# Mutations in a minibinder against a Pseudoalteromonas lectin

The target was a lectin from Pseudoalteromonas, possibly a single domain of the full protein.

Target sequence: MADFATYGWIKNSTNSTIVITGTHAVHGTWSQQPTPTKIKPGETSQFTQKDPTGAAYGSEGTISMLVVDESATTIGLKFQCGYAQDNYAKSSVDGSGIKVRIKAGSGDDGQSEMLAASWDEGVPGKGHPLYVTWEVLEA

The site comprised strand residues Val19 to Ala25, Thr62 to Ser64, Leu66, Thr74 and Asp94, along with loop residues Thr17, Thr37, Lys38, Lys40 and Val68 to Thr73. The binder, 82 residues long, met it with two helices and the loop between them.

Starting binder sequence: QLLSKEEIEARVRRIMKKVFKVAEENNMEFVDFADDDDDDDGDDDDDDDDDDEREARKKKYYPKLRALLYELLEEENERRRQ

Co-folded model of the target and the binder:
């Protein structure tokens, strides 16, 4: 089991292509950059950010994306699986016609918890690793 | 409603400006597109201070993102024609 990793999924439920335009590892390292970087309608991109052994900080990162639609909407994703700090996962949308919803889980059963969760039910503040799906939709 | 060539170019320019602004504001690294394995691993330290290294990275990735955007917008026009 990964120690303080974040496992993420980005599901494109729009009719437009989404392009991953930037990433930033605030803490930790990317064992898997978001792949694919061109997310066609209906596809899901996956990433893993891990806390290297002995670092004791957890994983924290950001991702920026572009929805290639009429409005050229940009989306920011932010996440953390904290060693000493609370977990979080959030999104921001700079544009119109797009919304993002989140489901998450953490710990030994975290992936099952995420899969069973309702959208926007909340992100577990404790537990590791963190499992998150963001779904990008037309508003 | 097909996008004219001028409309596509205007959108590409606006998108490029927006993407690079977001990347600078958030101190982000530009994504390496999977279809492109053109590495630049030179380590030349004769640059002056400040943001010359950042500008070099922008110049490397600018044409790749620009080309992708034209491709995607032209694909949208193709769908609208059909």
């Amino acid at each position: 089991m990964a120690d303080f990793a974040t496992y993420g999924w980005i599901k494109n439920s729009t009719n437009s292509t989404i392009v991953i335009t930037g990433t930033h590892a605030v803490h930790g390292t990317w064992s898997q950059q978001p792949t694919p970087t061109k997310i066609k309608p209906g596809e899901t991109s996956q990433f893993t950010q891990k806390d290297p052994t002995g670092a004791a900080y957890g994983s924290e990162g950001t991702i920026s994306m572009l929805v290639v639609d009429e409005s050229a909407t940009t989306i920011g994703l932010k996440f953390q699986c904290g060693y000493a700090q609370d977990n979080y996962a959030k999104s921001s949308v700079d544009g119109s016609g797009i919304k993002v919803r989140i489901k998450a889980g953490s710990g030994d059963d975290g992936q099952s918890e995420m899969l069973a969760a309702s959208w926007d039910e909340g992100v577990p503040g404790k537990g590791h690793p963190l499992y998150v799906t963001w779904e990008v939709l037309e508003a | 409603q097909l996008l004219s060539k001028e409309e596509i170019e205007a959108r590409v320019r606006r998108i490029m400006k927006k993407v690079f602004k977001v990347a600078e504001e958030n101190n982000m690294e530009f994504v390496d597109f999977a279809d492109d394995d053109d590495d630049d691993d030179g380590d030349d330290d004769d640059d002056d201070d400040d943001d010359d290294e950042r500008e070099a990275r922008k110049k490397k990735y600018y044409p790749k993102l620009r080309a992708l955007l034209y491709e995607l917008l032209e694909e949208e026009n193709e769908r609208r024609r059909q």

All structures and binding outcomes here were computed, not measured. Each trial was made from, and compared with, the best design so far.

## Trial 1: p.Asp45Glu

Predicted binding was essentially unchanged by p.Asp45Glu, which was not kept. Neither acidic side chain at this binder loop position made steady contact with the target. Elsewhere, binder Met28 gained packing against target Thr23.

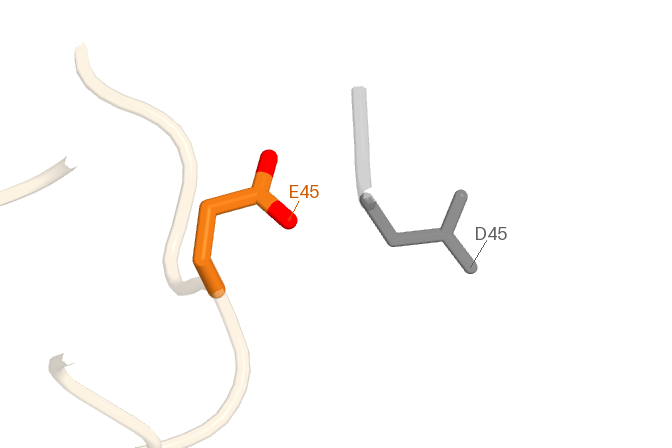
Binder p.Asp45Glu, with the old binder overlaid on the new pose and no target residue near enough to draw; close-ups show old side chains in gray, new ones in orange and target residues in blue. The close-ups each come from a single predicted structure, whose polar contacts are dashed; the text goes by what most predictions agree on, which may be fewer bonds.

## Trial 2: p.Glu29Ser

The loop mutation p.Glu29Ser was predicted to be tolerated, but was not adopted. Both residues formed a backbone-to-backbone hydrogen bond with target Thr23, an interaction that needs no particular side chain.

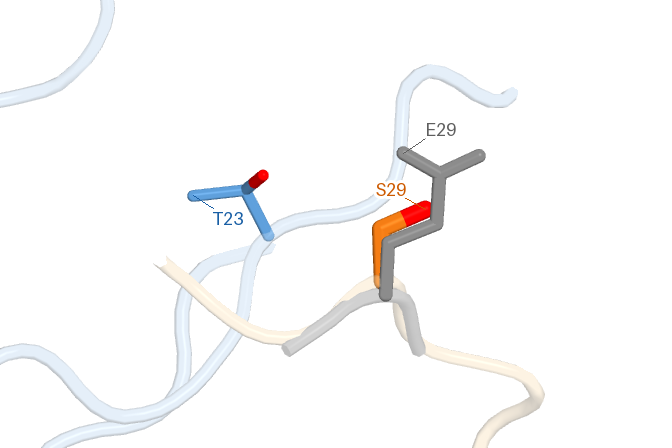
Binder p.Glu29Ser beside target Thr23.

## Trial 3: p.Tyr61Phe

With p.Tyr61Phe in the second helix, predicted binding improved, and the mutation was carried forward. Tyrosine had made no steady target contact, whereas phenylalanine grazed target Thr21. Binder Met28 also picked up target Thr23. Losing the hydroxyl may have helped the ring settle near the threonine methyl group, although so light a contact explained little.

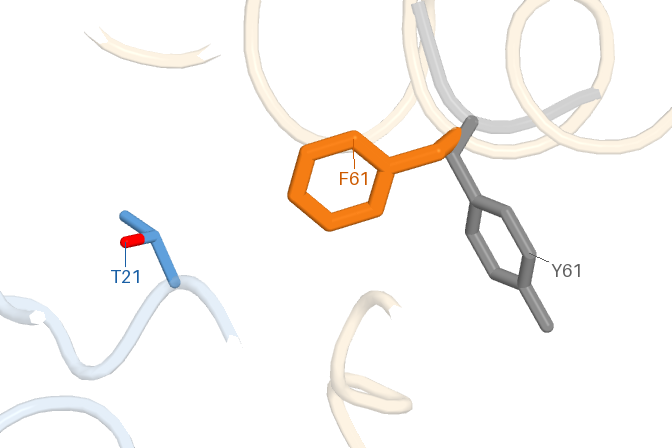
Binder p.Tyr61Phe beside target Thr21.

## Trial 4: p.Met16Val/p.Met28Gln/p.Leu72Glu

The combination p.Met16Val/p.Met28Gln/p.Leu72Glu was predicted to bind more tightly and became the best design so far. In the binder loop, Met28 had packed against target Gly22, Thr23 and Thr62 to Ser64. Gln28 still rested on Gly22 and Thr23 but hydrogen-bonded to Thr62 and Ser64.

In the second helix, Leu72 had lain against target Thr17, Lys38 and Val68. Glu72 packed on and hydrogen-bonded to Thr17, and formed salt bridges with target Lys38 and Lys40. Binder position 16 had no steady target contact either way. Polar groups plausibly suited these hydroxyl-bearing and basic patches, but no mutation was tested alone.

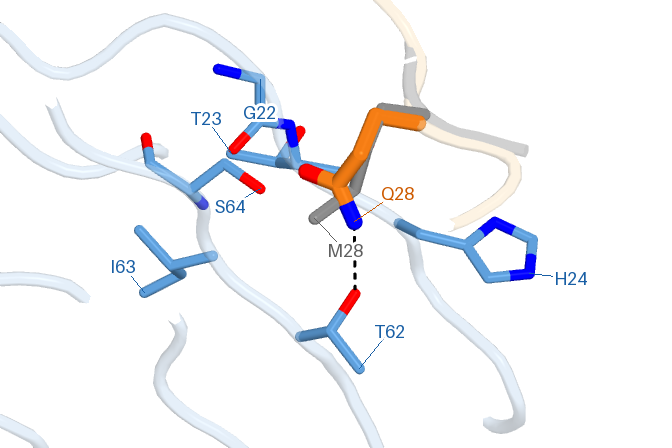
Binder p.Met28Gln with target Gly22 to His24 and Thr62 to Ser64.

## Trial 5: p.Asn27Thr/p.Gln28Tyr/p.Val31His

The predicted effect of p.Asn27Thr/p.Gln28Tyr/p.Val31His was negative, and this set of loop mutations was dropped. Binder Tyr28 packed against target Gly22 and Thr62 to Ser64 without the glutamine's hydrogen bonds. His31 kept the backbone bond to target Thr21 and added packing and a hydrogen bond at Thr37, but lost the valine's contacts with Ile20 and Gly22. Binder position 27 only brushed target His24 in both forms. The losses at either 28 or 31 could have been responsible.

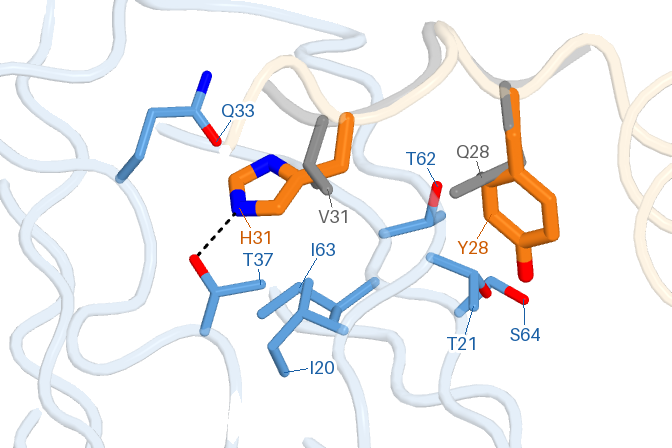
Binder p.Gln28Tyr and p.Val31His with target Ile20, Thr21, Thr37 and Thr62 to Ser64.

## Trial 6: p.Arg11Leu

In the first helix, p.Arg11Leu was predicted to be advantageous and was retained. Arginine had paired with target Glu70 in the starting design, but by now only packed against it, as did leucine. Binder Leu3 also reached Glu70, and binder Lys18 gained packing and a backbone hydrogen bond at target Asp94. The smaller, helix-favoring leucine may have let the helix seat better.

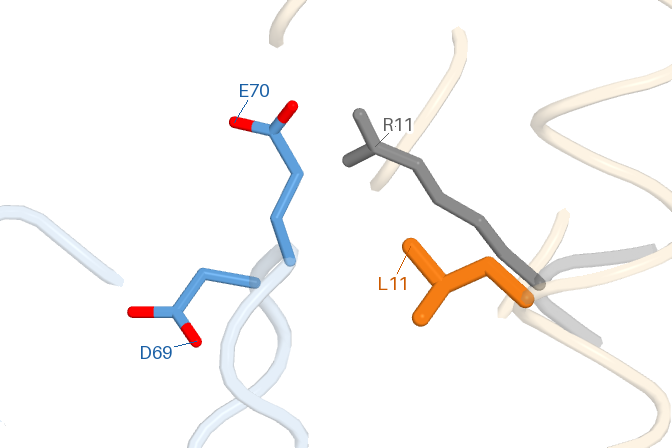
Binder p.Arg11Leu with target Asp69 and Glu70.

## Trial 7: p.Glu29Ser/p.Val31Ile/p.Asp45Glu

Predicted binding was reduced by p.Glu29Ser/p.Val31Ile/p.Asp45Glu, so the set was discarded. Binder positions 29 and 31 kept their backbone bonds to the target, and 45 stayed clear of it. Ile31, however, lacked the valine's packing on target Gly22, and binder Phe33 lost target Thr37. The other mutations had each been neutral in the starting design, which cast suspicion on the larger isoleucine without isolating it.

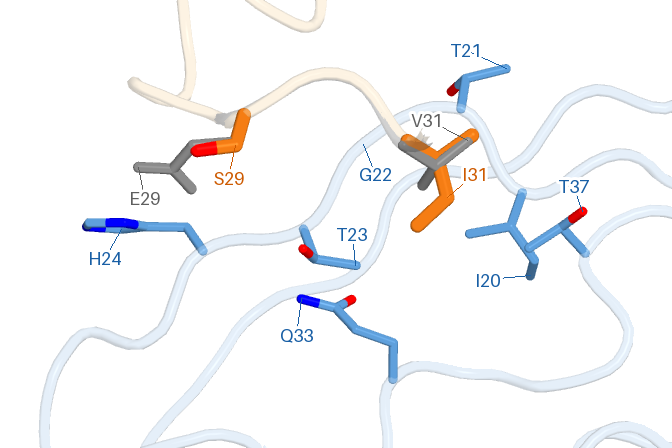
Binder p.Val31Ile and p.Glu29Ser with target Ile20 to His24 and Thr37.

## Trial 8: p.Gln28Glu/p.Val31Arg/p.Ala34Val

The loop variant p.Gln28Glu/p.Val31Arg/p.Ala34Val was predicted to bind much more weakly and was rejected. Binder Glu28, lacking an amide donor, hydrogen-bonded to target Ser64 but no longer to Thr62. Arg31 kept its backbone bond and reached target Thr23 and Gln33, while leaving Thr37. Binder position 34 only skimmed Thr37 before and after.

Elsewhere, binder Val22 lost target Thr74, Phe61 lost target Thr21, and Glu72 lost its salt bridge to target Lys38. The new charges may thus have unsettled both helices.

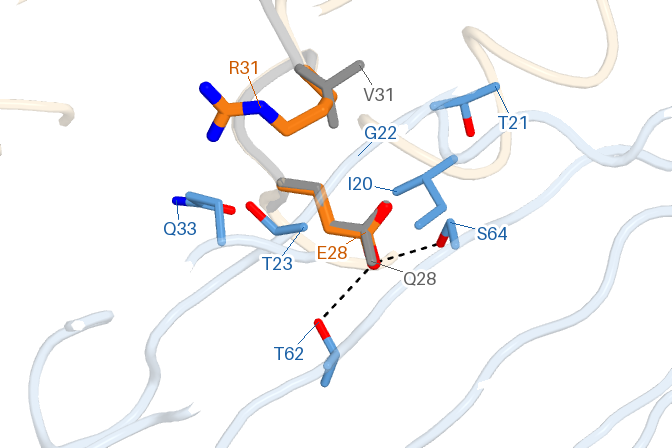
Binder p.Val31Arg and p.Gln28Glu with target Ile20 to Thr23, Gln33, Thr62 and Ser64.

## Trial 9: p.Glu29Ile/p.Phe33Ala/p.Phe61Asn

The set p.Glu29Ile/p.Phe33Ala/p.Phe61Asn was predicted to be severely damaging and was not kept. Binder Ile29 preserved the backbone bond to target Thr23. Phe33 had covered target Val19 and Thr37, whereas Ala33 scarcely reached Thr37 and Lys38, and Asn61 gave up the packing on target Thr21. Binder Phe30 gained contact with Thr21, but binder Val22 and Val31 lost target Thr74 and Ile20, respectively. Removing both rings probably hollowed out a nonpolar cluster.

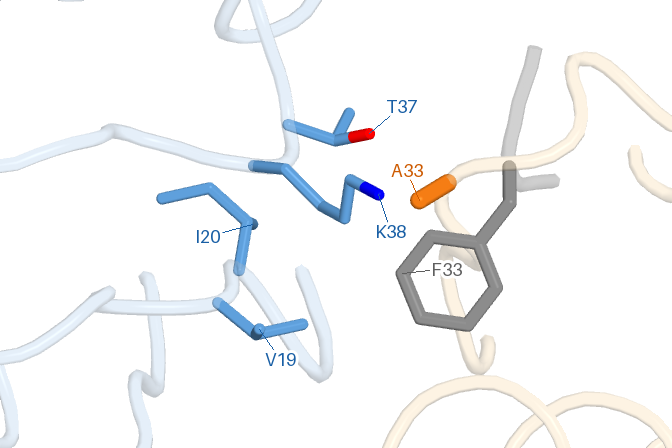
Binder p.Phe33Ala with target Val19, Ile20, Thr37 and Lys38.

## Trial 10: p.Asn26Thr/p.Phe30His/p.Glu72Asp

Together, p.Asn26Thr/p.Phe30His/p.Glu72Asp were expected to hurt binding and were set aside. Binder Asp72 held target Thr17 and packed on Val68, but lacked the salt bridges to Lys38 and Lys40, presumably because it was too short. Binder positions 26 and 30 touched the target only lightly throughout. Also lost were binder Glu75's salt bridge to target Lys40, Asn27's bond to target His24 and Lys18's packing on target Asp94. Weaker charge pairing was a plausible but unisolated cause.

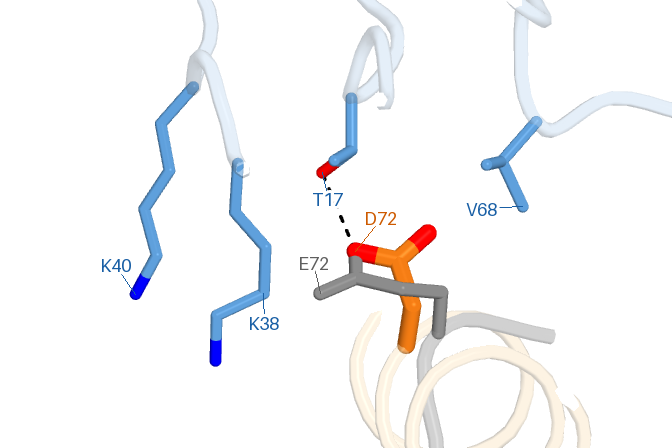
Binder p.Glu72Asp with target Thr17, Lys38, Lys40 and Val68.

## Trial 11: p.Phe30Lys

Predicted binding was sharply reduced by p.Phe30Lys, which was discarded. The binder's phenylalanine had only grazed target Thr21 and Gly22, and lysine made no steady contact. That small difference hardly explained the result. However, binder Asn27 lost its bond to target His24 and Phe33 left target Thr37, suggesting that the ring had supported the loop's shape.

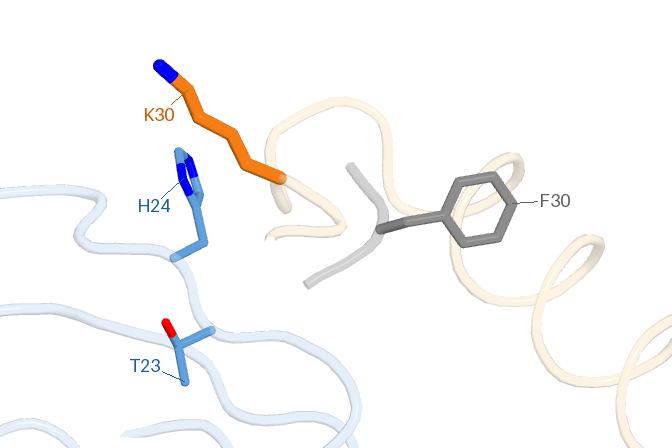
Binder p.Phe30Lys with target Thr23 and His24, the old binder overlaid on the new pose.

## Trial 12: p.Asn27Lys

The predicted effect of p.Asn27Lys was neutral, and the binder kept asparagine. The backbone hydrogen bond between this loop position and target His24 persisted, so the side chain appeared to matter little.

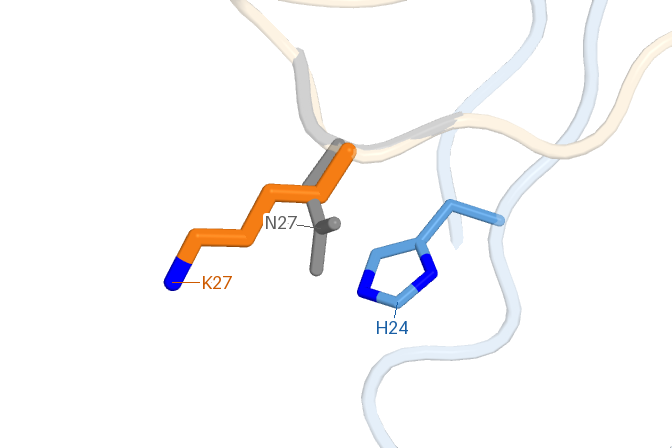
Binder p.Asn27Lys beside target His24.

## Trial 13: p.Val22Ile

In the first helix, p.Val22Ile left predicted binding about the same and was not adopted. Both branched side chains packed on target Thr74, while binder Val19 lost contact with target Leu66. The extra carbon apparently offered no net gain.

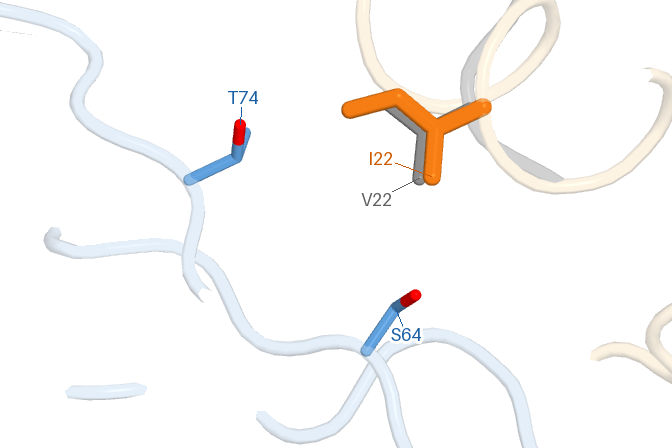
Binder p.Val22Ile with target Ser64 and Thr74.

## Trial 14: p.Ala23Leu/p.Asp45Glu/p.Leu73Phe

The mutations p.Ala23Leu/p.Asp45Glu/p.Leu73Phe were expected to help binding, and all were carried forward. In the first helix, Leu23 reached target Thr21 and Gly22, where alanine had made no steady contact. In the second, Phe73 extended the leucine's packing on target Val68 to Asp69. Binder Glu45 remained off the interface, and binder Leu3 lost target Glu70. The larger nonpolar side chains probably filled unused space, although their contributions were not separated.

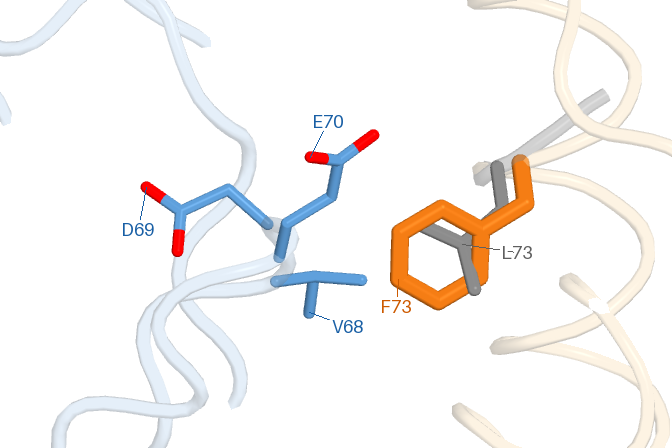
Binder p.Leu73Phe with target Val68, Asp69 and Glu70.

## Trial 15: p.Phe33Ser

With p.Phe33Ser, the binder was predicted to bind far more weakly, and the mutation was rejected. Serine replaced none of the ring's packing on target Val19 and Thr37. Binder Leu23 and Phe61 also lost target Thr21, although Val31 gained target Thr23. As a single mutation, it supported the inference from trial 9 that bulk at this loop position held the surrounding cluster together.

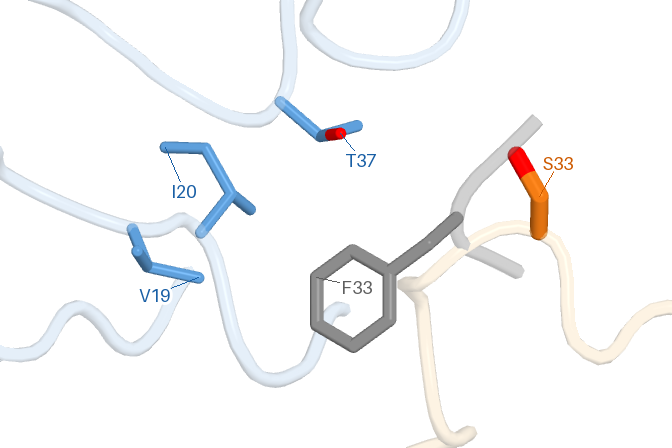
Binder p.Phe33Ser with target Val19, Ile20 and Thr37.

## Trial 16: p.Phe33Tyr

The mutation p.Phe33Tyr was predicted to be tolerated but was not retained. Tyrosine preserved the packing on target Val19 and Thr37 and added a hydrogen bond to the target Ile20 backbone. The ring seemed to be what counted, and the new bond may only have repaid the cost of taking a hydroxyl out of water.

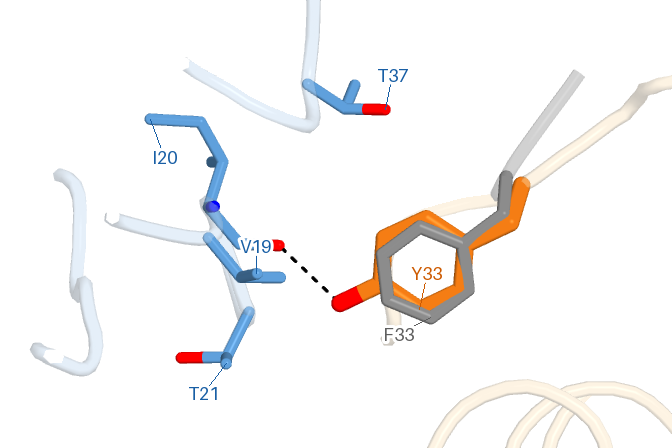
Binder p.Phe33Tyr with target Val19 to Thr21 and Thr37.

## Trial 17: p.Val22Ile/p.Val31Ile/p.Asp50Thr

Predicted binding was effectively unchanged by p.Val22Ile/p.Val31Ile/p.Asp50Thr, and the set was not kept. Binder Ile22 still packed on target Thr74, and position 50, in the second helix, made no steady target contact either way. Binder Ile31 again lacked contact with target Gly22, this time without a net penalty. Isoleucine was therefore not always harmful there, perhaps because binder Leu23 now covered Gly22.

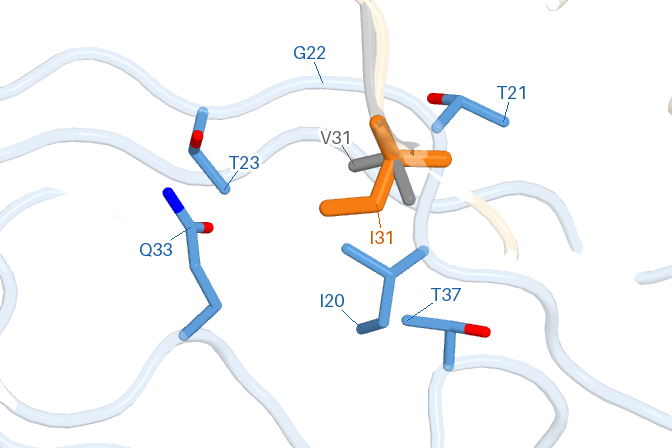
Binder p.Val31Ile with target Ile20 to Thr23, Gln33 and Thr37.

## The resulting design

The best design overall came from trial 14 and carried p.Arg11Leu/p.Met16Val/p.Ala23Leu/p.Met28Gln/p.Asp45Glu/p.Tyr61Phe/p.Leu72Glu/p.Leu73Phe. Its predicted binding was greatly improved over the start, and its interface was modelled with confidence.

Final binder sequence: QLLSKEEIEALVRRIVKKVFKVLEENNQEFVDFADDDDDDDGDDEDDDDDDDEREARKKKFYPKLRALLYEEFEEENERRRQ

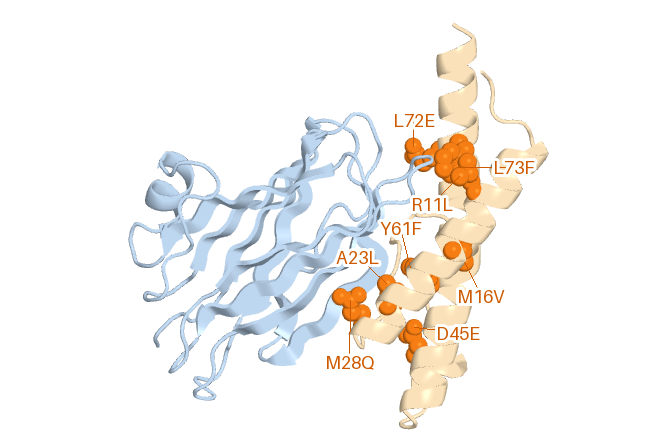
The final complex, with the target in pale blue, the binder in pale orange and side chains that differ from the start as orange spheres.

## What the target wants from a binder

The predictions favored a binder loop running along target Thr21 to His24, held by backbone hydrogen bonds from binder positions 27, 29 and 31. Side chains could vary at 27 and 29, while 31 did best with a compact branched residue. An aromatic ring at binder position 33 covered target Val19 and Thr37, and Phe30 appeared to brace the loop.

Around this core, the favored designs placed nonpolar binder residues against the target: Leu23 and Phe61 on Thr21, Ile15 and Val19 on Leu66, valine or isoleucine at 22 on Thr74, Leu11 on Glu70, and Phe73 on Val68. They matched polar patches with binder Gln28 at target Thr62 and Ser64, Lys18 at target Asp94, and Glu72 and Glu75 at the basic patch of target Lys38 and Lys40.

The predictions argued most clearly against a small residue at binder position 33 or lysine at 30. With less certainty, because they came in combinations, they also disfavored histidine or arginine at 31, tyrosine or glutamate at 28, asparagine at 61 and the shorter aspartate at 72.